# Nanobody design against a bacterial YcfA family protein

Target, the YcfA family protein: MKLPLLTGRQVLATLSRLGFIEIHRKGSHVKMKHPDGRVIVFPFHDPVDRYTLKGALQDAGIPIADFLKEIK

Starting nanobody, numbered sequentially along the chain: QVQLQESGGGLVQSGGSLRLSCAASRNVSSFLAIGWYRQAPGNQRELVASITSLGNINYVDSVKGRFTISRDIAENTVYLQMNSLNPEDTAVYYCKGDDNEDGEYDEYWGKGTQVTVSS

Modelled complex:
């Protein structure tokens, strides 16, 4: 599946719809946590690099299909 | 300091129901997320159900269709309605609130309430 180019705000909003909550920002990076314990960190850029986003989703255990479904 | 107090645990026969309550010392809608976790002996603490500040509700797969999380903002209380209980649901149930009121992330846990489901 292919990720579209998204802004940092769009990535944050999409992860929020998946149940992640923002817990920290350090530099240009945002850290979000899901109630089940999963953690994701991504660069808050406009746009977010698609390769970087794919890696972050995989590392966090977020299926790409689930992420794509929540993009608005 | 935020305080969370669970109640409603106990012993119930398989197939029975219980309703857990978590009374919060402040507005339950002000948490980034609030919900229920459980820990059986020898296991890691696991998510049962949660509500985020955006209203996103999450359940662990094993309780879907049987458990319902809800909140009563006027009473500052979060509930877990547990139906069709089975022995695998036996655990200590904890209320947890995720907070960032002062710009620093904090987790608040209740003391837990025991739920025991007999065959």
């Amino acid at each position: 599946m292919k990720l579209p180019l998204l802004t940092g705000r769009q990535v944050l909003a999409t992860l929020s719809r998946l149940g992640f909550i923002e817990i920290h920002r350090k530099g240009s990076h945002v850290k979000m946590k899901h109630p089940d314990g999963r953690v994701i960190v991504f660069p808050f850029h406009d746009p977010v690099d698609r390769y970087t986003l794919k890696g972050a989703l995989q590392d966090a255990g977020i299926p790409i299909a689930d992420f794509l479904k929540e993009i608005k | 300091q935020v305080q969370l107090q669970e109640s409603g645990g106990g012993l119930v026969q398989s197939g029975g129901s219980l309703r857990l309550s978590c009374a919060a010392s402040r507005n339950v809608s002000s948490f980034l997320a609030i919900g229920w976790y459980r820990q059986a002996p020898g296991n890691q603490r696991e998510l049962v159900a949660s509500i985020t500040s955006l209203g996103n509700i999450n359940y662990v797969d094993s309780v879907k269709g049987r458990f319902t999380i809800s909140r009563d903002i006027a009473e500052n209380t979060v509930y877990l309605q547990m139906n069709s209980l089975n022995p695998e649901d036996t655990a200590v149930y904890y209320c947890k609130g995720d907070d960032n009121e002062d710009g620093e992330y904090d987790e608040y846990w209740g003391k837990g309430t025991q739920v025991t489901v007999s065959s």

The structures and binding outcomes described here were all computed, and none was measured.

## CDR3 and CDR2 against the target's strands and helix

The first step, Y105R/E107Y, was predicted to weaken binding severely, and the complex could not be placed with confidence. In the starting design, the initial template, CDR3 residue Y105 had packed against target I23, and E107 had formed a salt bridge with target K33. The swaps removed both an aromatic surface and a complementary charge, so neither could be blamed alone.

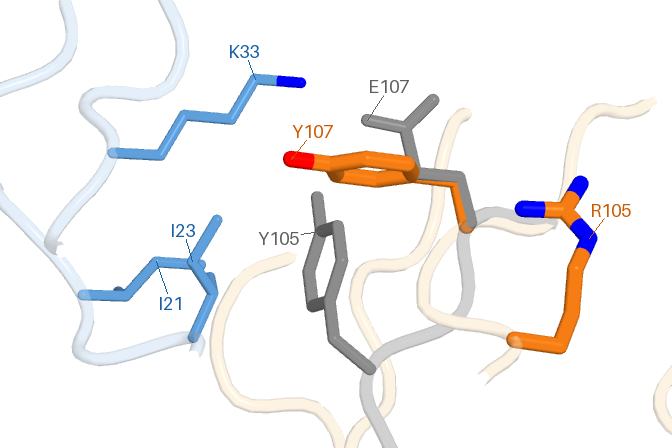
Y105R/E107Y overlaid on the earlier pose by target I21, I23 and K33, with old side chains gray, new ones orange and target residues blue. Only one of the repeated predictions is pictured each time, with dashes for its possible hydrogen bonds; the discussion ignores those that don't recur across predictions.

With L54Y/N56I in CDR2, computed binding went up, and this variant became the template. L54 had touched only S16 of the target's helix, whereas tyrosine also reached R17. I56 gave up the asparagine's hydrogen bond to the target R17 backbone and instead packed against R17, while staying against G19. Broader nonpolar coverage of the helix end probably paid for the lost bond, though the two contributions were not separated here.

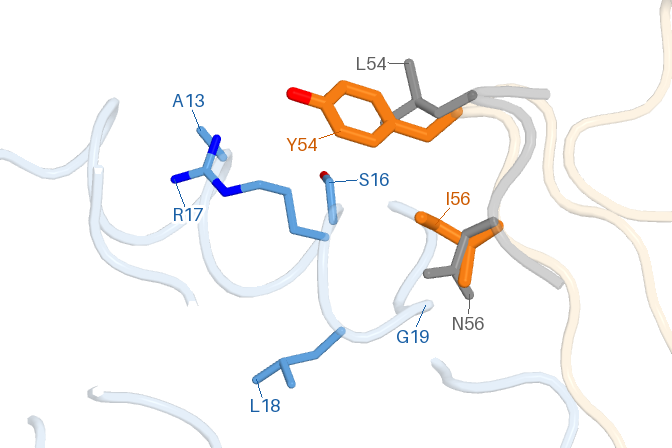
L54Y/N56I beside target S16, R17 and G19.

Predicted affinity decreased sharply with S50W/Y105L, which gave no reliable pose. The small CDR2 residue S50 had sat against target P35, and Y105 against target I23. Crowding by tryptophan, loss of the tyrosine ring, or both could have been responsible.

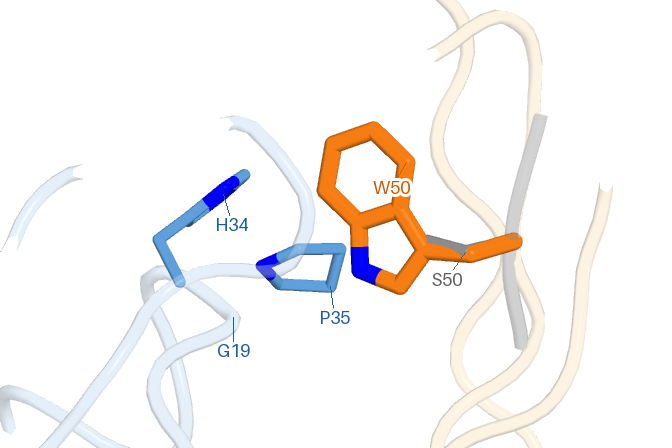
S50W overlaid on the earlier pose near target G19, H34 and P35.

Y105I alone was also predicted to diminish binding greatly, again leaving the docking uncertain. Isoleucine might seem a natural partner for target I23, but it is shorter than tyrosine and branches close to the backbone. The contact apparently needed a ring's reach or flat face as well as hydrophobicity.

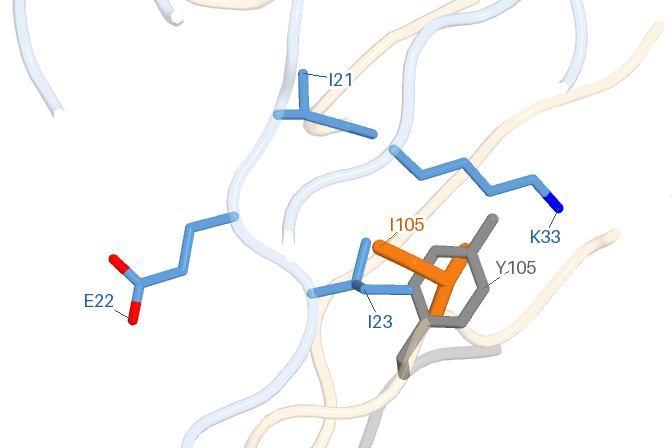
Y105I overlaid on the earlier pose near target I21, E22, I23 and K33.

Back in CDR2, I56D sent computed binding steeply down, with no dependable pose. Isoleucine had covered target R17 and G19. Although an arginine might be expected to welcome aspartate, the original asparagine had bonded to its backbone, and burying a carboxylate there was probably costly.

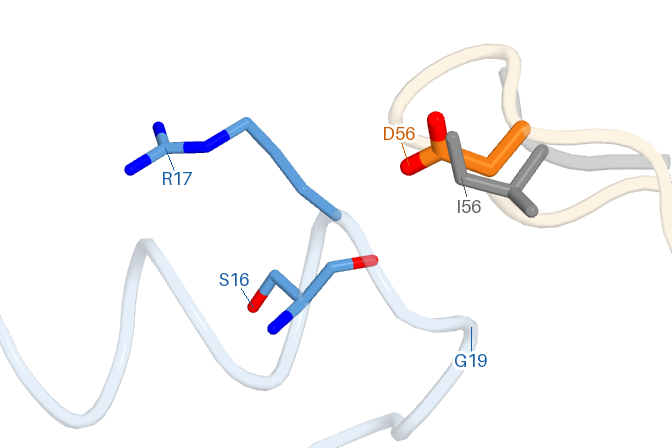
I56D with target S16, R17 and G19.

## Around target I23, H34 and I21

N100K in CDR3 was predicted to strengthen binding and was carried into the template. Asparagine had only grazed target E22 and I23, while lysine packed against I23. Its long aliphatic stem likely supplied that nonpolar contact. The nearby target E22 may have suited the positive charge, but no salt bridge appeared.

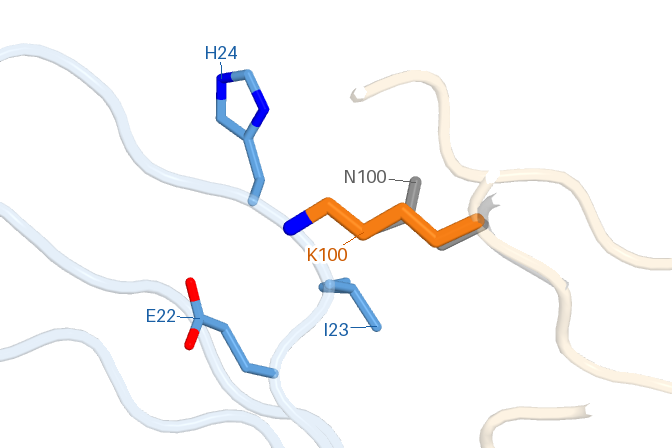
N100K alongside target E22, I23 and H24.

The CDR2 swap N58Y produced a large decrease in predicted affinity. Asparagine had both packed against target H34 and hydrogen-bonded to it, and tyrosine kept only the packing. The missing bond need not have been the whole cause, since a bulky, rigid ring may simply have fitted poorly there.

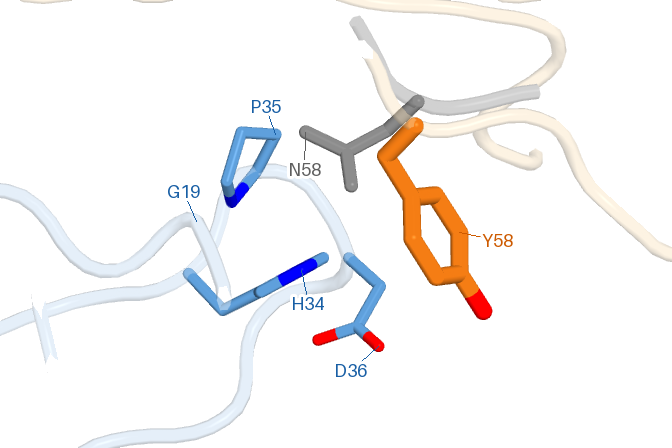
N58Y near target G19, H34, P35 and D36.

Computed binding went far down with Y105S. Serine, presumably too short to reach target I23, made no lasting contact with the target. A new salt bridge between binder D98 and target K33 did not make up for the loss.

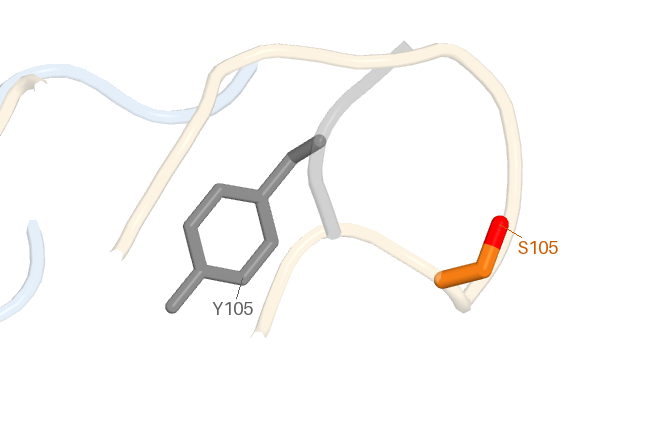
Y105S with the earlier binder overlaid on the new pose, and no target residue near enough to draw.

T52W was predicted to weaken binding drastically, and no convincing complex emerged. This CDR2 threonine had nestled against target G19 and I21. Packing against a glycine brings a side chain close to the backbone, which probably left too little room for an indole.

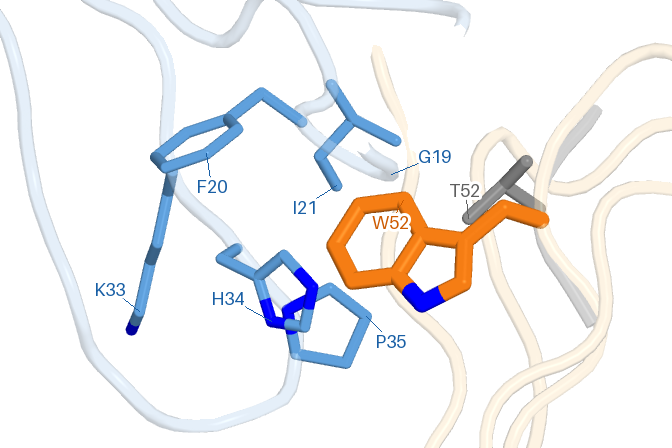
T52W overlaid on the earlier pose among target G19, F20, I21, K33, H34 and P35.

Predicted affinity increased with D98F in CDR3, which joined the template. Aspartate had lain against target I21, an awkward neighbor for a charge, whereas phenylalanine spanned both I21 and P35. Binder Y105 also gained contact with target H24. Meanwhile, binder Y54 left target S16, and binder N58 lost its hydrogen bond to target H34. Covering the two nonpolar residues with a ring seemed to outweigh those losses.

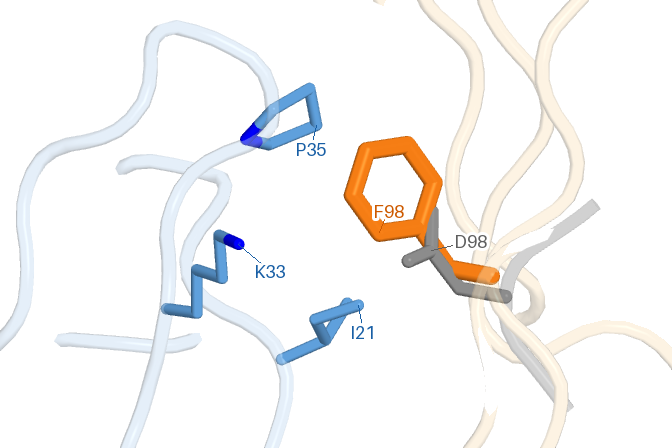
D98F with target I21, K33 and P35.

## CDR3 along target I23, H24 and K33

On this template, Y105S was predicted to diminish binding, though less severely than before. Serine lost the tyrosine's contacts with target I23 and H24, and a hydrogen bond from binder K100 to the I23 backbone went too. Binder E101 now packed against target I23 and made a backbone-to-backbone hydrogen bond with it, while binder Y54 returned to target S16. These contacts, along with F98, may have cushioned the loss.

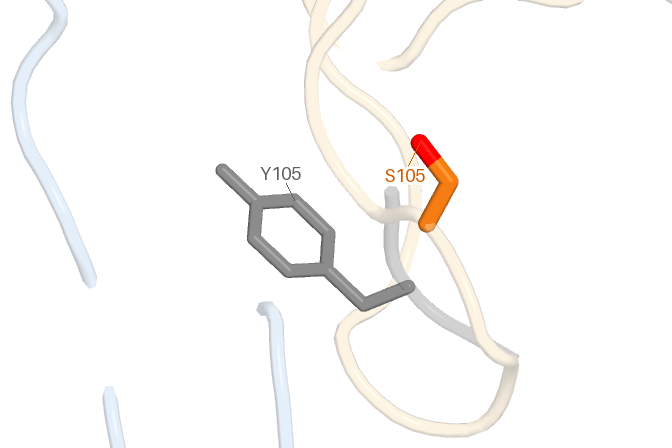
Y105S with the template overlaid on the new pose, and no target residue within drawing range.

Reversing a charge with E107K drove computed binding sharply down. The salt bridge to target K33 vanished, and the new lysine found no steady partner. Binder K96, already uncomfortably close to that like charge, moved out of range, while binder K100 lost its bond to target I23 and binder Y105 left target H24. The glutamate had probably both anchored CDR3 and offset the neighboring positive charges.

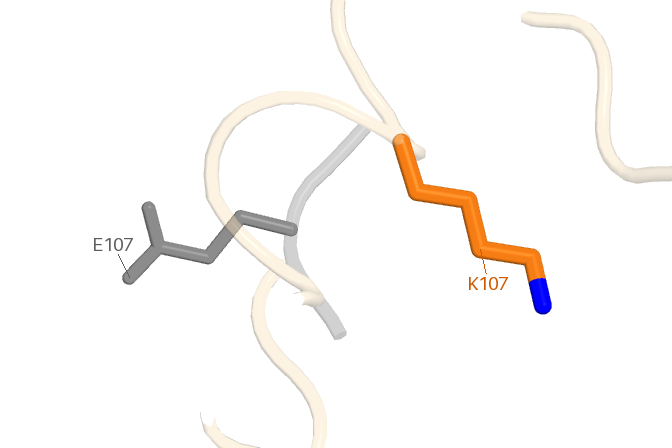
E107K with the template overlaid on the new pose, and no target residue close enough to show.

## CDR2 beside target R17 and H34

I56N/N58Q was predicted to weaken binding substantially. The restored N56 regained its hydrogen bond to the target R17 backbone but lacked isoleucine's packing on R17 and G19. Q58 touched target G19 as well as H34, the asparagine's partner. Elsewhere, binder T52 came away from target G19, and binder Y105 from target H24.

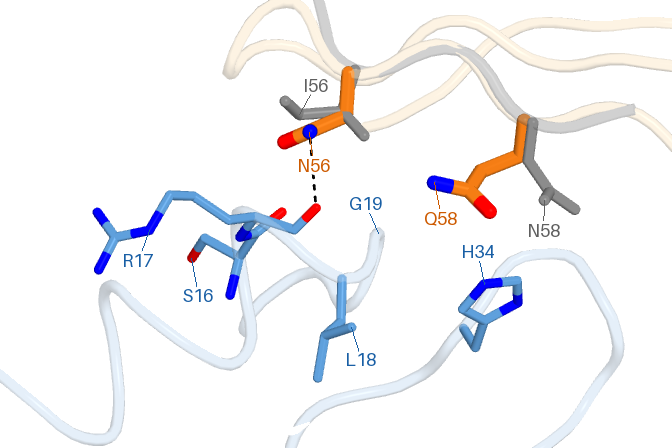
I56N/N58Q near target S16, R17, L18, G19 and H34.

N58Q alone left predicted affinity essentially unchanged and was not kept. Where asparagine had only packed against target H34, the longer amide hydrogen-bonded to H34 and to the target L18 backbone. Such bonds may do little more than replace those made with water. The comparison also pointed to I56N as the damaging swap in the previous step, supporting nonpolar packing at that position.

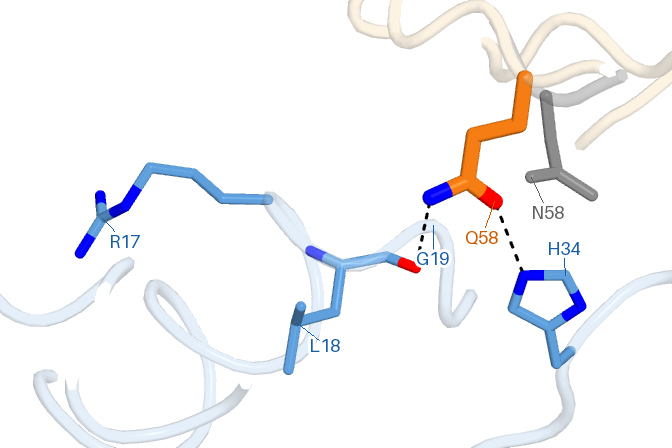
N58Q with target R17, L18, G19 and H34.

## The contacts around target I23, P35 and I21

Y105D brought a steep decrease in predicted affinity. Aspartate held neither target I23 nor H24, and the disruption spread. The binder lost the E107 salt bridge to target K33, the K100 bond to target I23 and the I56 contact with target R17. A short, charged side chain was apparently a poor substitute for a ring that helped seat the binder.

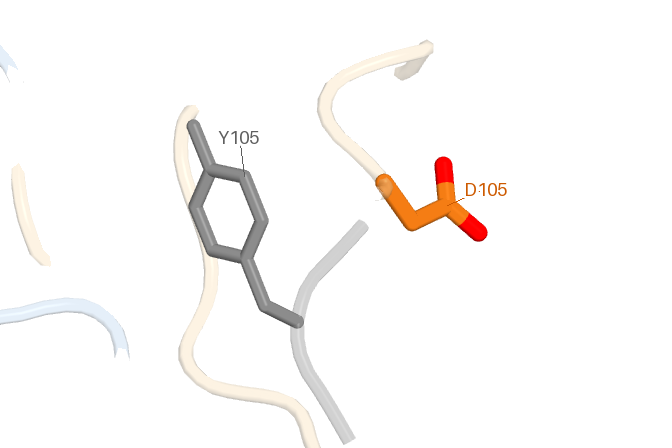
Y105D with the template overlaid on the new pose, and no target residue near enough to appear.

Computed binding held about level with S50Y, so the template retained serine. Tyrosine kept the contact with target P35, added packing on G19 and H34, and hydrogen-bonded to H34. Binder N58 lost its own contact with that histidine, suggesting that one residue had largely taken over from another. Position 50 could therefore accommodate at least one kind of ring.

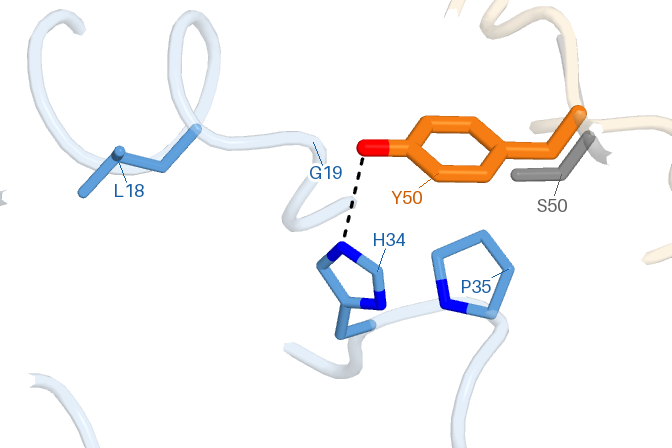
S50Y beside target L18, G19, H34 and P35.

F98L was predicted to diminish binding heavily, and the pose became unreliable. Leucine may have been unable to span target I21 and P35 as the flat ring had. Yet aspartate had supported a defined pose here earlier, so the contacts did not explain the size of the drop.

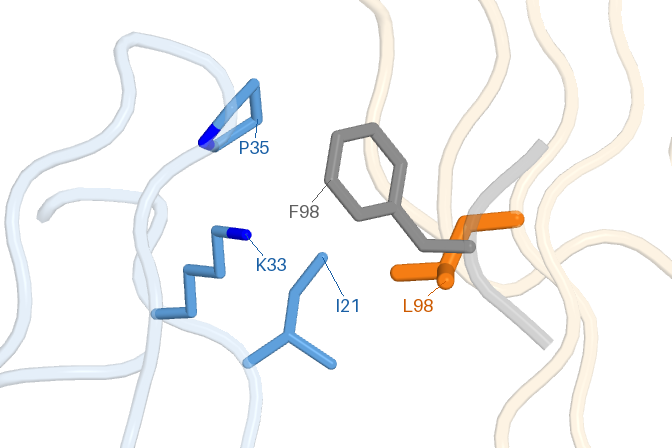
F98L with target I21, K33 and P35.

In CDR1, A33L made computed binding go down steeply, with no trustworthy placement of the binder. The alanine's methyl group had rested on target I21, which binder L32, T52 and F98 also touched. Leucine most likely overfilled this shared space.

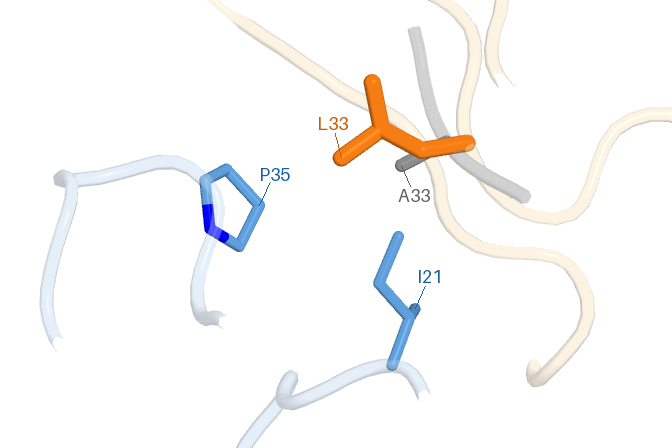
A33L next to target I21 and P35.

Predicted affinity decreased greatly with F98Q/Y105I, and the binding mode was unresolved. These swaps removed both CDR3 rings, one from target I21 and P35 and the other from target I23 and H24. Y105I had already been damaging alone on an earlier template, so the glutamine's share could not be judged.

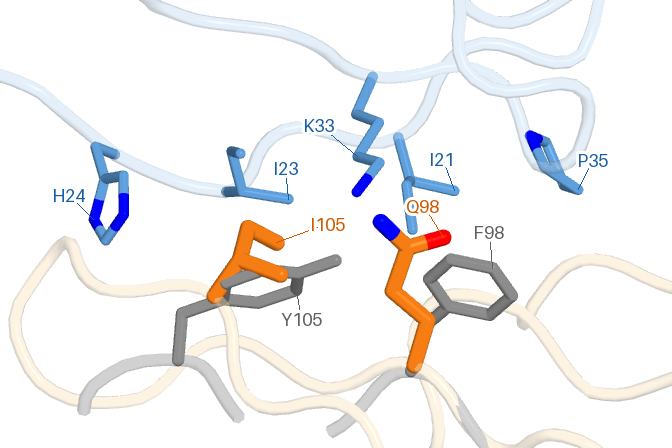
F98Q/Y105I overlaid on the earlier pose by target I21, I23, H24, K33 and P35.

## What the target wants from a binder

The best design carried L54Y/N56I/D98F/N100K. It had a confidently modelled interface and was predicted to bind far more strongly than the starting nanobody.

Its sequence: QVQLQESGGGLVQSGGSLRLSCAASRNVSSFLAIGWYRQAPGNQRELVASITSYGIINYVDSVKGRFTISRDIAENTVYLQMNSLNPEDTAVYYCKGFDKEDGEYDEYWGKGTQVTVSS

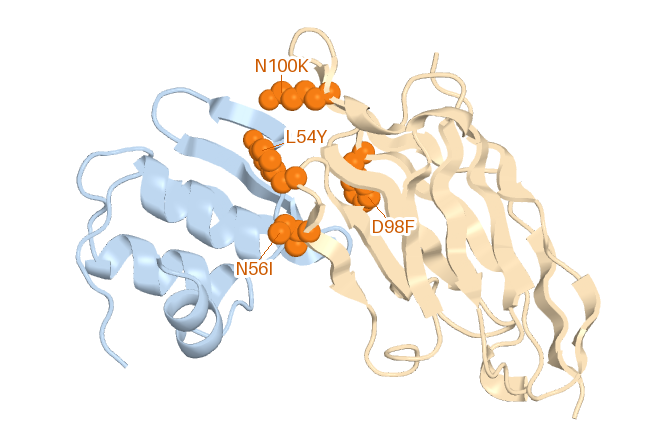
The final complex, with the target pale blue, the binder pale orange and side chains that differ from the start shown as orange spheres.

The predictions favored well-fitted nonpolar coverage of target I21, I23 and P35. In CDR3, that meant phenylalanine at 98 across I21 and P35, and tyrosine at 105 against I23 and H24. Lysine at 100 lay along target I23 and bonded to its backbone, and glutamate at 107 answered target K33.

In CDR2, the models preferred isoleucine at 56 against target R17 and G19. Y54 arrived with it but held no contact in the final interface, so its value remained uncertain. Position 58 accepted either amide, and position 50 serine or tyrosine. Binder L32 on target I21, and framework residues Y37 and L47 around target P35, also contributed contacts but were never varied.

The predictions argued against bulky replacements for binder A33, T52 or N58, short polar or acidic residues at 56, loss of either CDR3 ring, and a positive charge at 107. Extra hydrogen bonds alone did not boost computed binding, whereas every gain came with broader packing.